# A nanobody interface with an FG-GAP repeat protein

The target was an FG-GAP repeat protein from Nitratifractor salsuginis.

Target sequence: MRLFPKLIFFLMFTALAWTSQTKPGDFIPKGYREVERYKGDLNGDGRDDLVLIIKRIDKRNIVTDFAGQKVDRNRRGIIILFKSRNGYRLAARNTDCFSSENEEGGIYFPPELWIEIKKGKLYIEYLHGRYGYWQYVFRYHHSHFELIGYDASINHGPVVEKFISINFLTKKKLIRINTNKNAQGGDERFIERWSCIKWGQLITLSEIKDFDKLDWKFQKLFYEDLVESVGKKKELDR

Starting nanobody, numbered sequentially rather than by an antibody scheme: DVQLQASGGGSVQAGGSLRLSCVASQNLSMFDIVGWYRQVPGSQRERVALIGGVRIRYAGSVEGRFTISRDNAKNSIYLQMNNLKPEDSAVYYCRAIYGYDYWGQGTQVTVSS

A model of the two together, with the target as the first chain:
């Protein structure tokens, strides 16, 4: 009964000064802390919304690695808050979808997570320096943040060896493969291929359990096309 | 010990410019990610700009005003800061990653209104 009166109380006060008192911290689940914050308009209302990156605070995930260093294996998540007249309201939450900064420990060099809000879209990018990058693009549509795009670049230092781009709205995939074995960066020679993909409903941000597993799934599409391309190229070069 | 040495901070009036420099003790082209961060006392460290391979990223608060670059011949990364605002006042840290995470000691930027 207390939960029901409290729920009614909250609903009865949604149009009142109570909403003007909501702060971003009110939306962070127990056992998490905010580690990054980004601003931009995500729902087209002209107000800057917030994207919070949160991190779990569980001491059992602070471990000593092989080299004797303390590493924090607490996973990260994302909270999206829409700015209202008198505060914020929850637009999306996914608490554990990002790997920690040091998931495996040791001398592993993890990708940097970069969040950007640009032209009403949410960009979630992993930067991996000389190894490349991969990026997810979300739009707010029908009360969800829908995955509309994926780009990945597989690099060797300054050289882009492979590139994949998937548009989940048009259901088209672009593959670029560098054929210049002597490229030093900026002088790549690309073979370009377009194909259609079979894709059902758009993935929503809230349902992604693990962005690393999602990346591996999309990298398989890369690998499948690469294996086919290499086979066809060898046949033609005979 | 510091393998990255940041410099170029100082005091400037709002609307002014500063150029930060960070000299690496090793060949800069080996680093996977180089960049600039800033921190105001009592606040979280904030990403300002990164170069990851050929990919450059800016925080939205500085885009169009700040430019990150690097000069591998001089083992240096730079942050050109134009149209400075009081909100840009912070200690600025350079960062470089190659197997390990390396940080400069920081350089203070103070923008007065």
């Amino acid at each position: 009964m207390r939960l029901f009166p409290k729920l009614i109380f909250f609903l009865m006060f949604t149009a009142l000064a109570w909403t003007s008192q909501t702060k971003p911290g009110d939306f962070i689940p127990k056992g998490y802390r905010e580690v990054e914050r980004y601003k931009g308009d995500l729902n087209g209302d002209g107000r800057d919304d917030l994207v919070l990156i949160i991190k779990r605070i569980d001491k059992r995930n602070i471990v000593t690695d092989f080299a004797g260093q303390k590493v924090d294996r607490n996973r990260r998540g994302i909270i999206i808050l829409f700015k209202s007249r008198n505060g914020y309201r929850l637009a999306a939450r996914n608490t554990d979808c990002f790997s920690s900064e040091n998931e495996e420990g040791g001398i592993y060099f993890p990708p940097e997570l970069w969040i950007e809000i640009k032209k009403g879209k949410l960009y979630i990018e992993y930067l991996h320096g000389r190894y490349g990058y991969w990026q997810y693009v979300f739009r707010y549509h029908h009360s969800h943040f829908e995955l509309i795009g994926y780009d990945a670049s597989i690099n060797h230092g300054p050289v882009v060896e492979k590139f994949i781009s998937i548009n989940f709205l048009t259901k088209k995939k672009l593959i670029r493969i560098n054929t210049n074995k002597n490229a030093q960066g900026g002088d790549e020679r690309f073979i370009e291929r377009w194909s259609c993909i079979k894709w059902g409903q758009l993935i929503t941000l809230s349902e992604i359990k693990d962005f690393d597993k999602l990346d591996w799934k999309f990298q398989k599409l890369f690998y499948e096309d690469l294996v086919e391309s290499v086979g066809k190229k060898k046949e033609l070069d005979r | 010990d510091v393998q990255l040495q940041a410099s170029g901070g100082g005091s400037v009036q709002a609307g002014g410019s500063l150029r930060l420099s960070c000299v690496a003790s090793q060949n800069l082209s080996m680093f996977d990610i180089v960049g600039w961060y800033r921190q105001v006392p009592g606040s979280q460290r904030e990403r300002v700009a990164l170069i990851g391979g050929v990919r450059i990223r800016y925080a939205g608060s500085v885009e169009g005003r700040f430019t990150i670059s690097r000069d591998n011949a001089k083992n240096s990364i730079y942050l050109q800061m134009n149209n400075l605002k009081p909100e840009d006042s912070a200690v600025y840290y350079c960062r470089a990653i190659y197997g390990y995470d390396y940080w400069g000691q920081g350089t203070q930027v103070t923008v007065s209104s």

The structures below were computed, and every statement about binding was inferred from them without any measurement.

## CDR2 and the target's strands

The first variant combined Leu50Glu and Arg55Ser in CDR2, and its predicted binding was much weaker than the starting design's. Leu50 had rested on target Trp114, while Arg55 had formed a salt bridge with target Glu125, lain against Leu127 and Tyr133, and hydrogen-bonded to that tyrosine. The variant could not be placed reliably on the target. Adding a carboxylate near an acidic surface while removing a positive charge was a plausible cause.

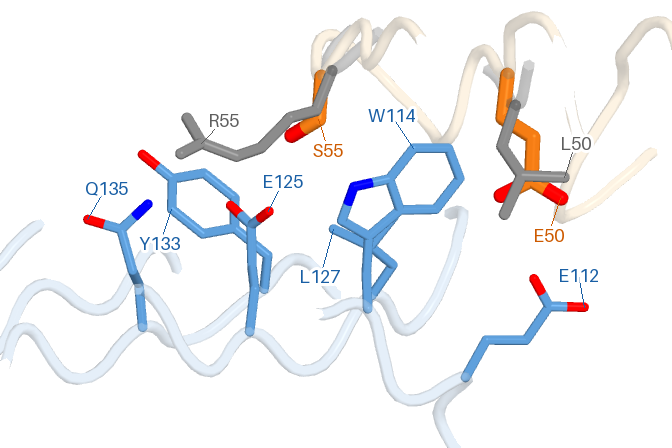
Arg55Ser and Leu50Glu near target Glu112, Trp114, Glu125 and Tyr133, with old side chains gray, new ones orange and target residues blue. Only one of the repeated predictions is pictured each time, with dashes for its possible hydrogen bonds; only those that persist from model to model count as bonds in the text.

Arg55Glu, paired with Gly99Glu in CDR3, was disfavored by the calculation. Glu55 still touched target Tyr133 and found a hydrogen bond to Asn155, but the Glu125 salt bridge and Leu127 packing were gone. Position 99 had no lasting contact in either form. New hydrogen bonds from binder Tyr37 to target Glu112 and from the binder's Gly60 backbone to target Glu116 apparently did not offset the charge reversal.

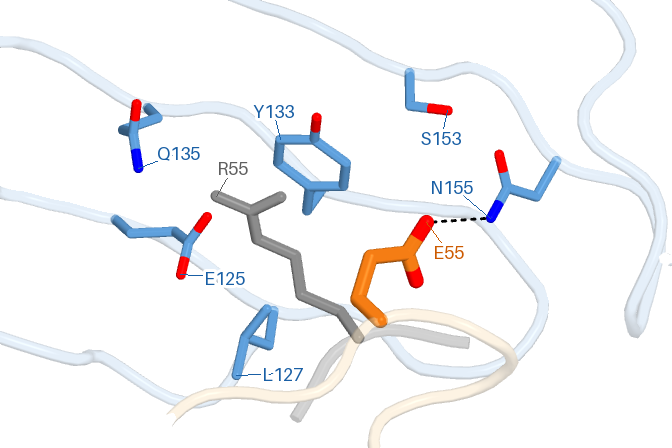
Arg55Glu with target Glu125, Leu127, Tyr133 and Asn155.

With the CDR2 changes Arg57Tyr and Tyr58Val, predicted binding fell sharply. Arg57 had packed against target Trp114 and paired with Glu125, whereas Tyr58 only grazed Trp114. No dependable complex emerged. Tyrosine can pack on an indole ring but cannot form a salt bridge, which made position 57 the likelier source of the loss.

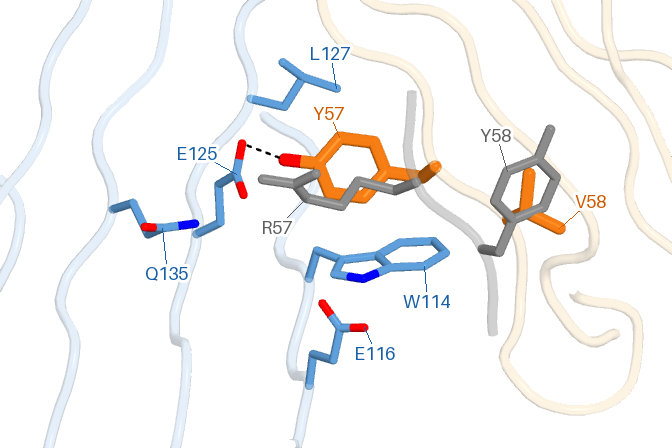
Arg57Tyr and Tyr58Val beside target Trp114, Glu116 and Glu125.

Gly53Phe and Arg57Lys, also in CDR2, gave stronger predicted binding. Gly53 had scarcely reached target Gly129, but the phenyl ring lay against Gly129, Gly157 and Pro158. Glycine and proline in loops offer exposed surfaces on which a flat ring can settle. Lys57 kept the Trp114 packing and formed salt bridges with both Glu116 and Glu125 of the target. Either change could have supplied the gain, and both were carried forward in what became the current lead.

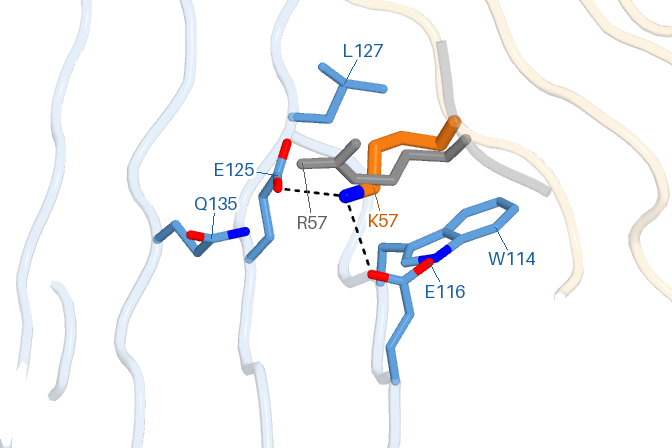
Arg57Lys among target Trp114, Glu116, Glu125 and Leu127.

## The Arg130 loop and the surface around Trp114

The calculation strongly disfavored a variant with Asp32Glu in CDR1 and Phe53Asn and Arg55Ile in CDR2. In the current lead, Asp32 paired with target Arg130, Phe53 covered the glycine and proline patch, and Arg55 paired with target Glu125. The variant's placement was uncertain. It had lengthened an acid, removed a ring and dropped a positive charge all at once, so no single cause could be assigned.

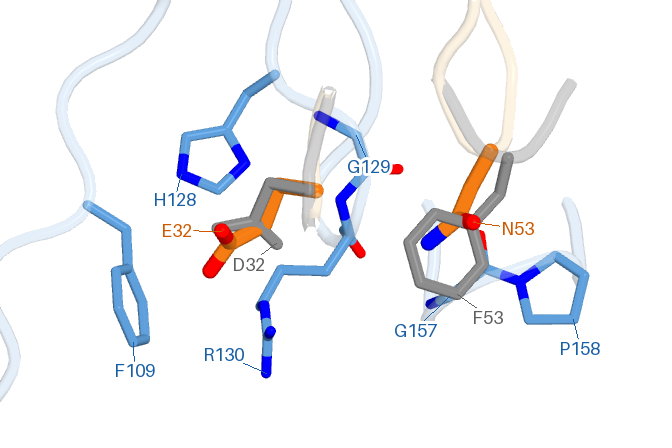
Asp32Glu and Phe53Asn, overlaid on the earlier design's pose, near target Gly129, Arg130, Gly157 and Pro158.

Predicted binding was also far weaker after Leu50Met and Ala59Tyr in CDR2. Leu50 had touched target Glu112 and Trp114, and methionine retained only Trp114. Ala59 had just brushed Trp114, while tyrosine reached target Tyr38. These modest differences did not explain so large a loss.

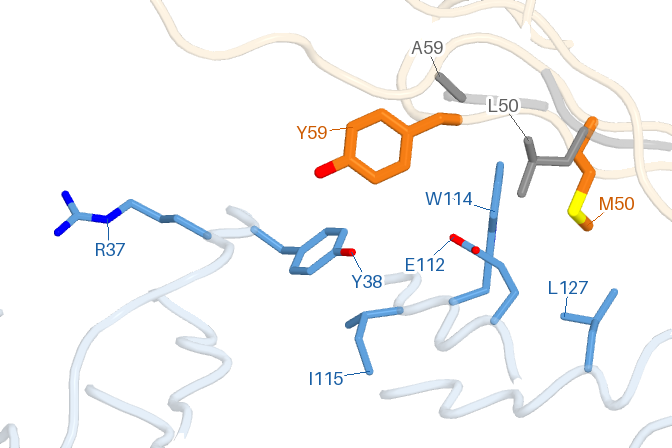
Leu50Met and Ala59Tyr with target Tyr38, Glu112 and Trp114.

Lys57Trp in CDR2, together with Arg95Glu in CDR3, greatly weakened predicted binding. Lys57 had paired with target Glu116 and Glu125, and Arg95 with target Glu112. The calculation found no convincing arrangement for the variant. Tryptophan could not replace the lysine's charge, and Glu95 would probably have repelled its former partner.

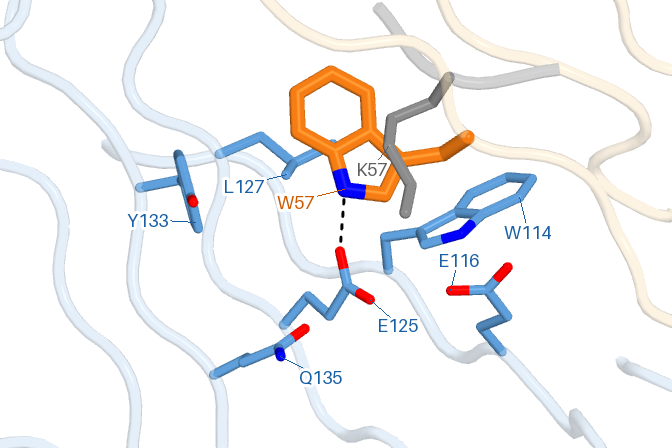
Lys57Trp beside target Trp114, Glu116 and Glu125.

The CDR2 pair Gly52Tyr and Arg55Trp was heavily disfavored. Gly52 had made no persistent contact, while Arg55 had combined its target Glu125 salt bridge with packing on Leu127 and Tyr133. The binding geometry was left unresolved. Two bulky rings may have crowded the loop, in addition to the loss of charge.

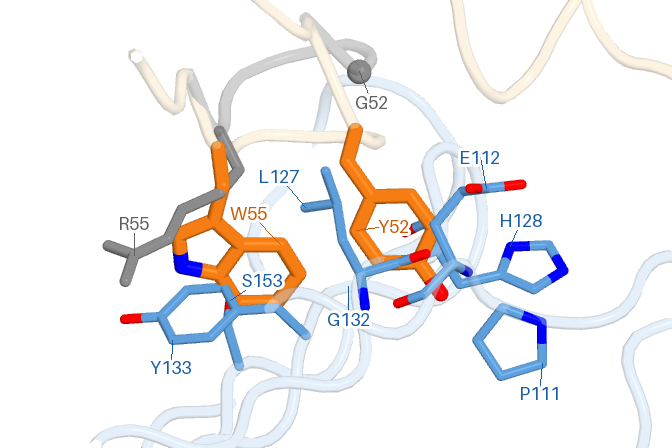
Arg55Trp and Gly52Tyr, superposed on the earlier design's pose, near target Leu127, His128 and Tyr133.

## CDR3 and the neighboring loops

Val34Met in CDR1, Tyr58Ile in CDR2 and Tyr98Leu in CDR3 were together favored by the calculation. Position 34 made no regular contact before or after, and position 58 stayed at the fringe of target Trp114 and Glu116. Leu98 gave up the tyrosine's packing on target Phe109, while binder Tyr100 gained contact with target Ala67. The contacts offered little explanation, although a subtle resettling of the loops was possible. All three changes entered the current lead.

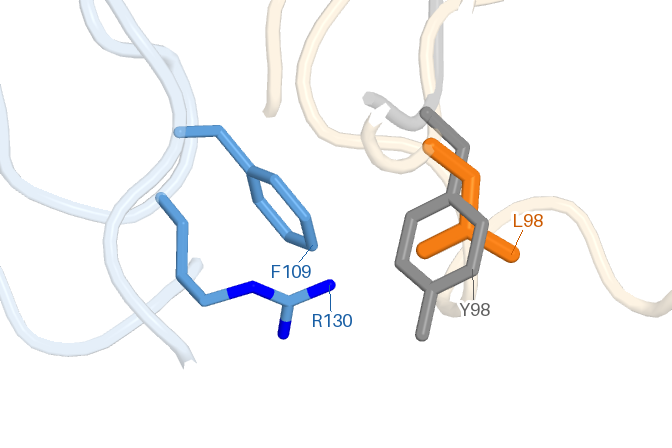
Tyr98Leu near target Phe109 and Arg130.

Weaker predicted binding followed Gly52Leu in CDR2 and Tyr100Phe in CDR3. Tyr100 had hydrogen-bonded to target Asp65 and packed on Asp65, Ala67 and Gln69. Phenylalanine, which lacks the hydroxyl, held none of these contacts. Gly52 had only skimmed target Gly129, whereas Leu52 reached Leu127, but binder Ile33 and Arg55 lost their own packing on that residue. The leucine may therefore have displaced its neighbors.

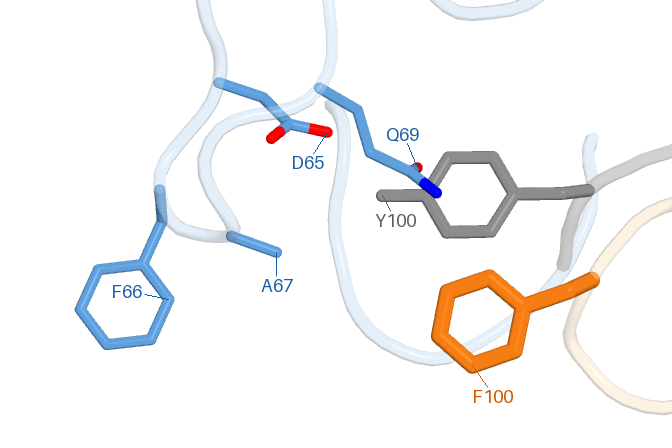
Tyr100Phe with target Asp65, Ala67 and Gln69.

Phe31Arg and Asp32Asn in CDR1 made predicted binding much weaker. Phe31 had lain at the edge of target Arg130, and Asp32 had formed a salt bridge with it. No trustworthy complex was obtained. Neutralizing the acid while placing a positive charge next door probably made the loop a poor partner for an arginine.

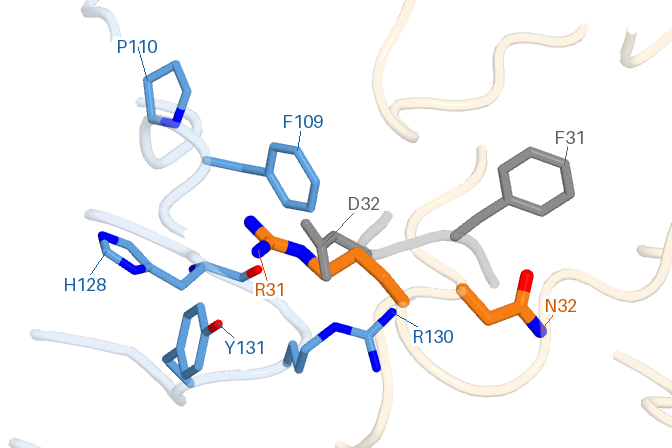
Phe31Arg and Asp32Asn, laid over the earlier design's pose, near target Phe109, His128 and Arg130.

Lys57Arg in CDR2 with Leu98Phe in CDR3 left predicted binding essentially unchanged. Like lysine, Arg57 paired with target Glu116 and Glu125 and packed on Trp114 and Leu127. Phe98 reached target Phe109, which Leu98 had not, while binder Tyr100 lost its contact with target Ala67. The result suggested that either basic residue could serve at position 57. The current lead was kept.

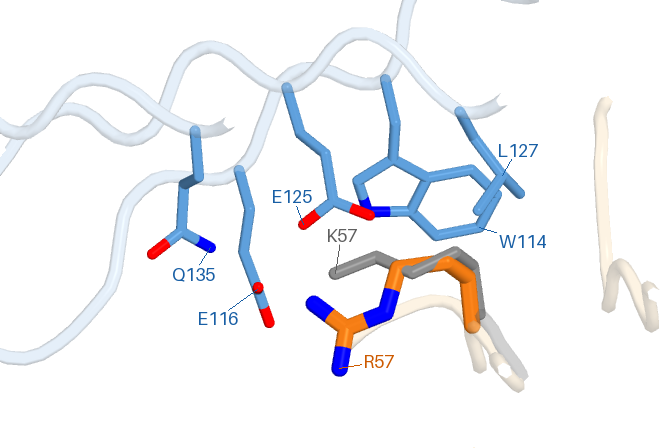
Lys57Arg with target Trp114, Glu116, Glu125 and Leu127.

A variant joining Leu50Val in CDR2 to Tyr100Phe was disfavored. Valine preserved the leucine's contact with target Trp114. Phe100 touched target Gln69 but lacked the tyrosine's hydrogen bond to Asp65 and its packing on Asp65 and Ala67. A second decline with Tyr100Phe pointed toward the hydroxyl, although that change was never tested alone.

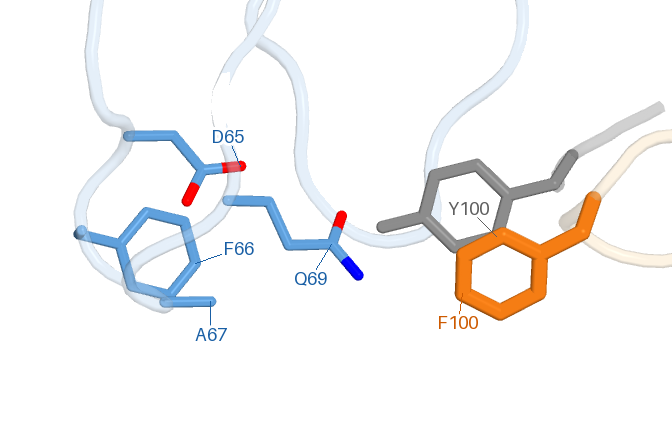
Tyr100Phe beside target Asp65, Phe66, Ala67 and Gln69.

## CDR1 and the charged sites

Predicted binding grew stronger with Phe31Leu in CDR1 and Ile97Thr in CDR3. Where Phe31 had made only glancing contact, Leu31 hydrogen-bonded through its backbone to target Arg130. Binder Asp32 gained packing on target His128 and Gly129 and a hydrogen bond to the Gly129 backbone. Thr97 retained only a trace of the isoleucine's contact with target Glu112. The smaller side chains may have let CDR1 settle closer, though their effects could not be separated. Both were adopted into the current lead.

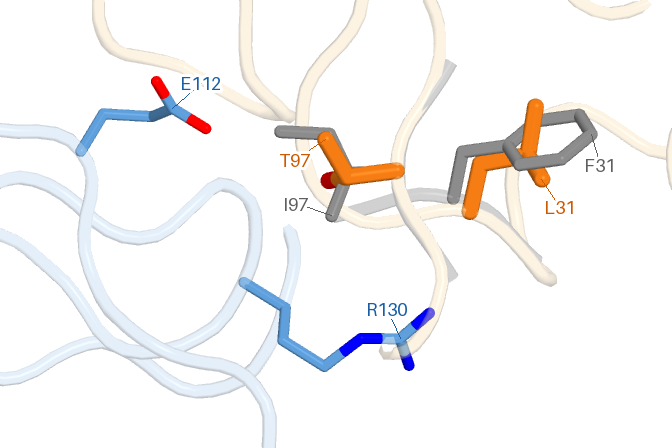
Phe31Leu and Ile97Thr near target Glu112 and Arg130.

The CDR1 changes Ser29Ile and Asp32Tyr were strongly disfavored by the calculation. Ser29 had made a backbone hydrogen bond to target Arg130. Asp32 had paired with that arginine, hydrogen-bonded to the target backbone at Gly129 and Arg130, and packed on Phe109, His128 and Gly129. Neither replacement kept a stable contact, and binder Met30 and Leu31 also lost their bonds to target Arg130. A new salt bridge from binder Glu63 to target Lys118 did not compensate. The compact aspartate had probably helped to hold this whole stretch in place.

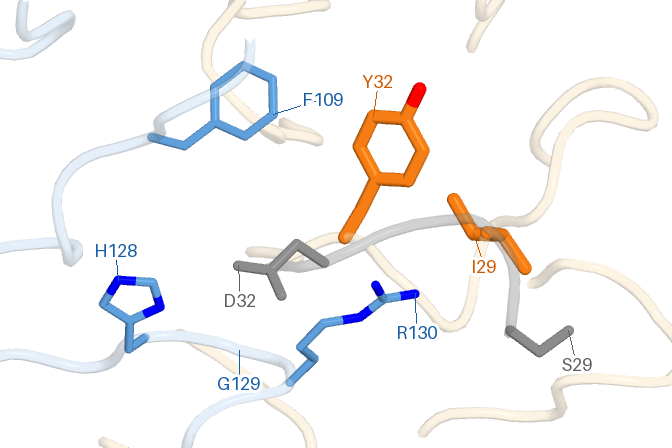
Asp32Tyr and Ser29Ile with target Phe109, His128, Gly129 and Arg130.

Combining Leu50Ile, Lys57Glu and Ala59Trp in CDR2 produced far weaker predicted binding. Leu50 had packed on target Glu112 and Trp114, Lys57 had bridged Glu116 and Glu125, and Ala59 had sat at the margin of Trp114. The variant had no well-defined position on the target. An acid facing two glutamates was the most obvious liability, though the bulk at 59 or the altered branching at 50 could have contributed.

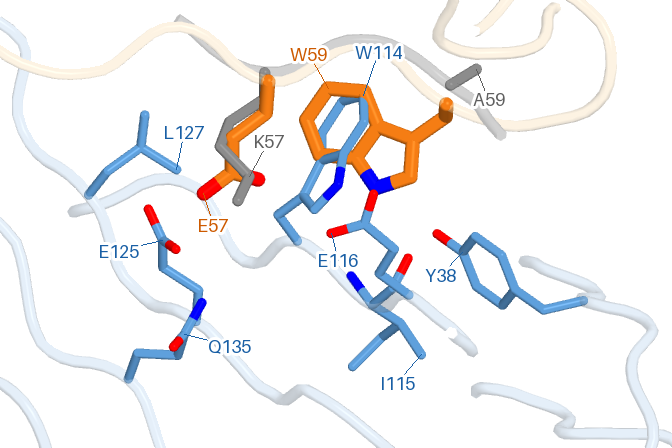
Lys57Glu and Ala59Trp, placed on the earlier design's pose, near target Tyr38, Trp114, Glu116 and Glu125.

## The whole interface

The best design overall carried Phe31Leu, Val34Met, Gly53Phe, Arg57Lys, Tyr58Ile, Ile97Thr and Tyr98Leu. Its interface was modelled with confidence, and its predicted binding was much stronger than at the start.

Final sequence: DVQLQASGGGSVQAGGSLRLSCVASQNLSMLDIMGWYRQVPGSQRERVALIGFVRIKIAGSVEGRFTISRDNAKNSIYLQMNNLKPEDSAVYYCRATLGYDYWGQGTQVTVSS

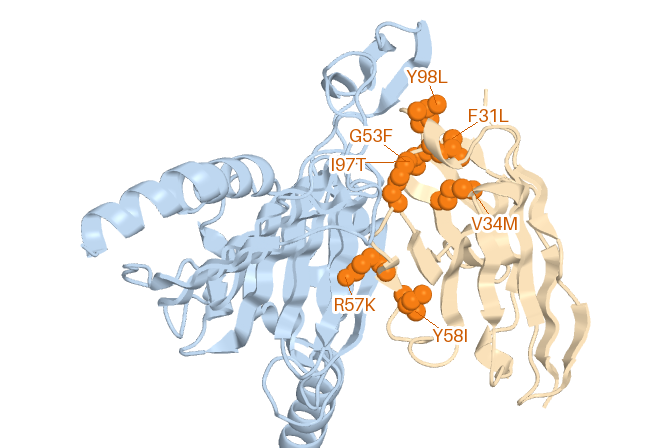
The final complex, with the target pale blue, the binder pale orange and side chains that differ from the start as orange spheres.

Every variant held several changes, so preferences at single positions remained inferences. The predictions favored positive side chains facing the target's acidic strands: binder Arg55 at Glu125, lysine or arginine at 57 between Glu116 and Glu125, and Arg95 at Glu112. Binder Arg47, in the framework, was never varied but paired with target Glu36.

The target's Arg130 loop called for the opposite charge, supplied by binder Asp32 and supported by backbone hydrogen bonds from binder residues 29 to 31. The favored packing placed binder Leu50 on target Trp114, binder Ile33 on target Leu127 and binder Phe53 across target Gly129, Gly157 and Pro158. Binder Tyr100 offered both a ring and a hydroxyl to the target's Asp65 site.

The calculation disfavored variants that removed the positive charge at binder positions 55, 57 or 95, replaced Asp32 or Leu50, dropped the hydroxyl at 100, or put large side chains at 52 or 59.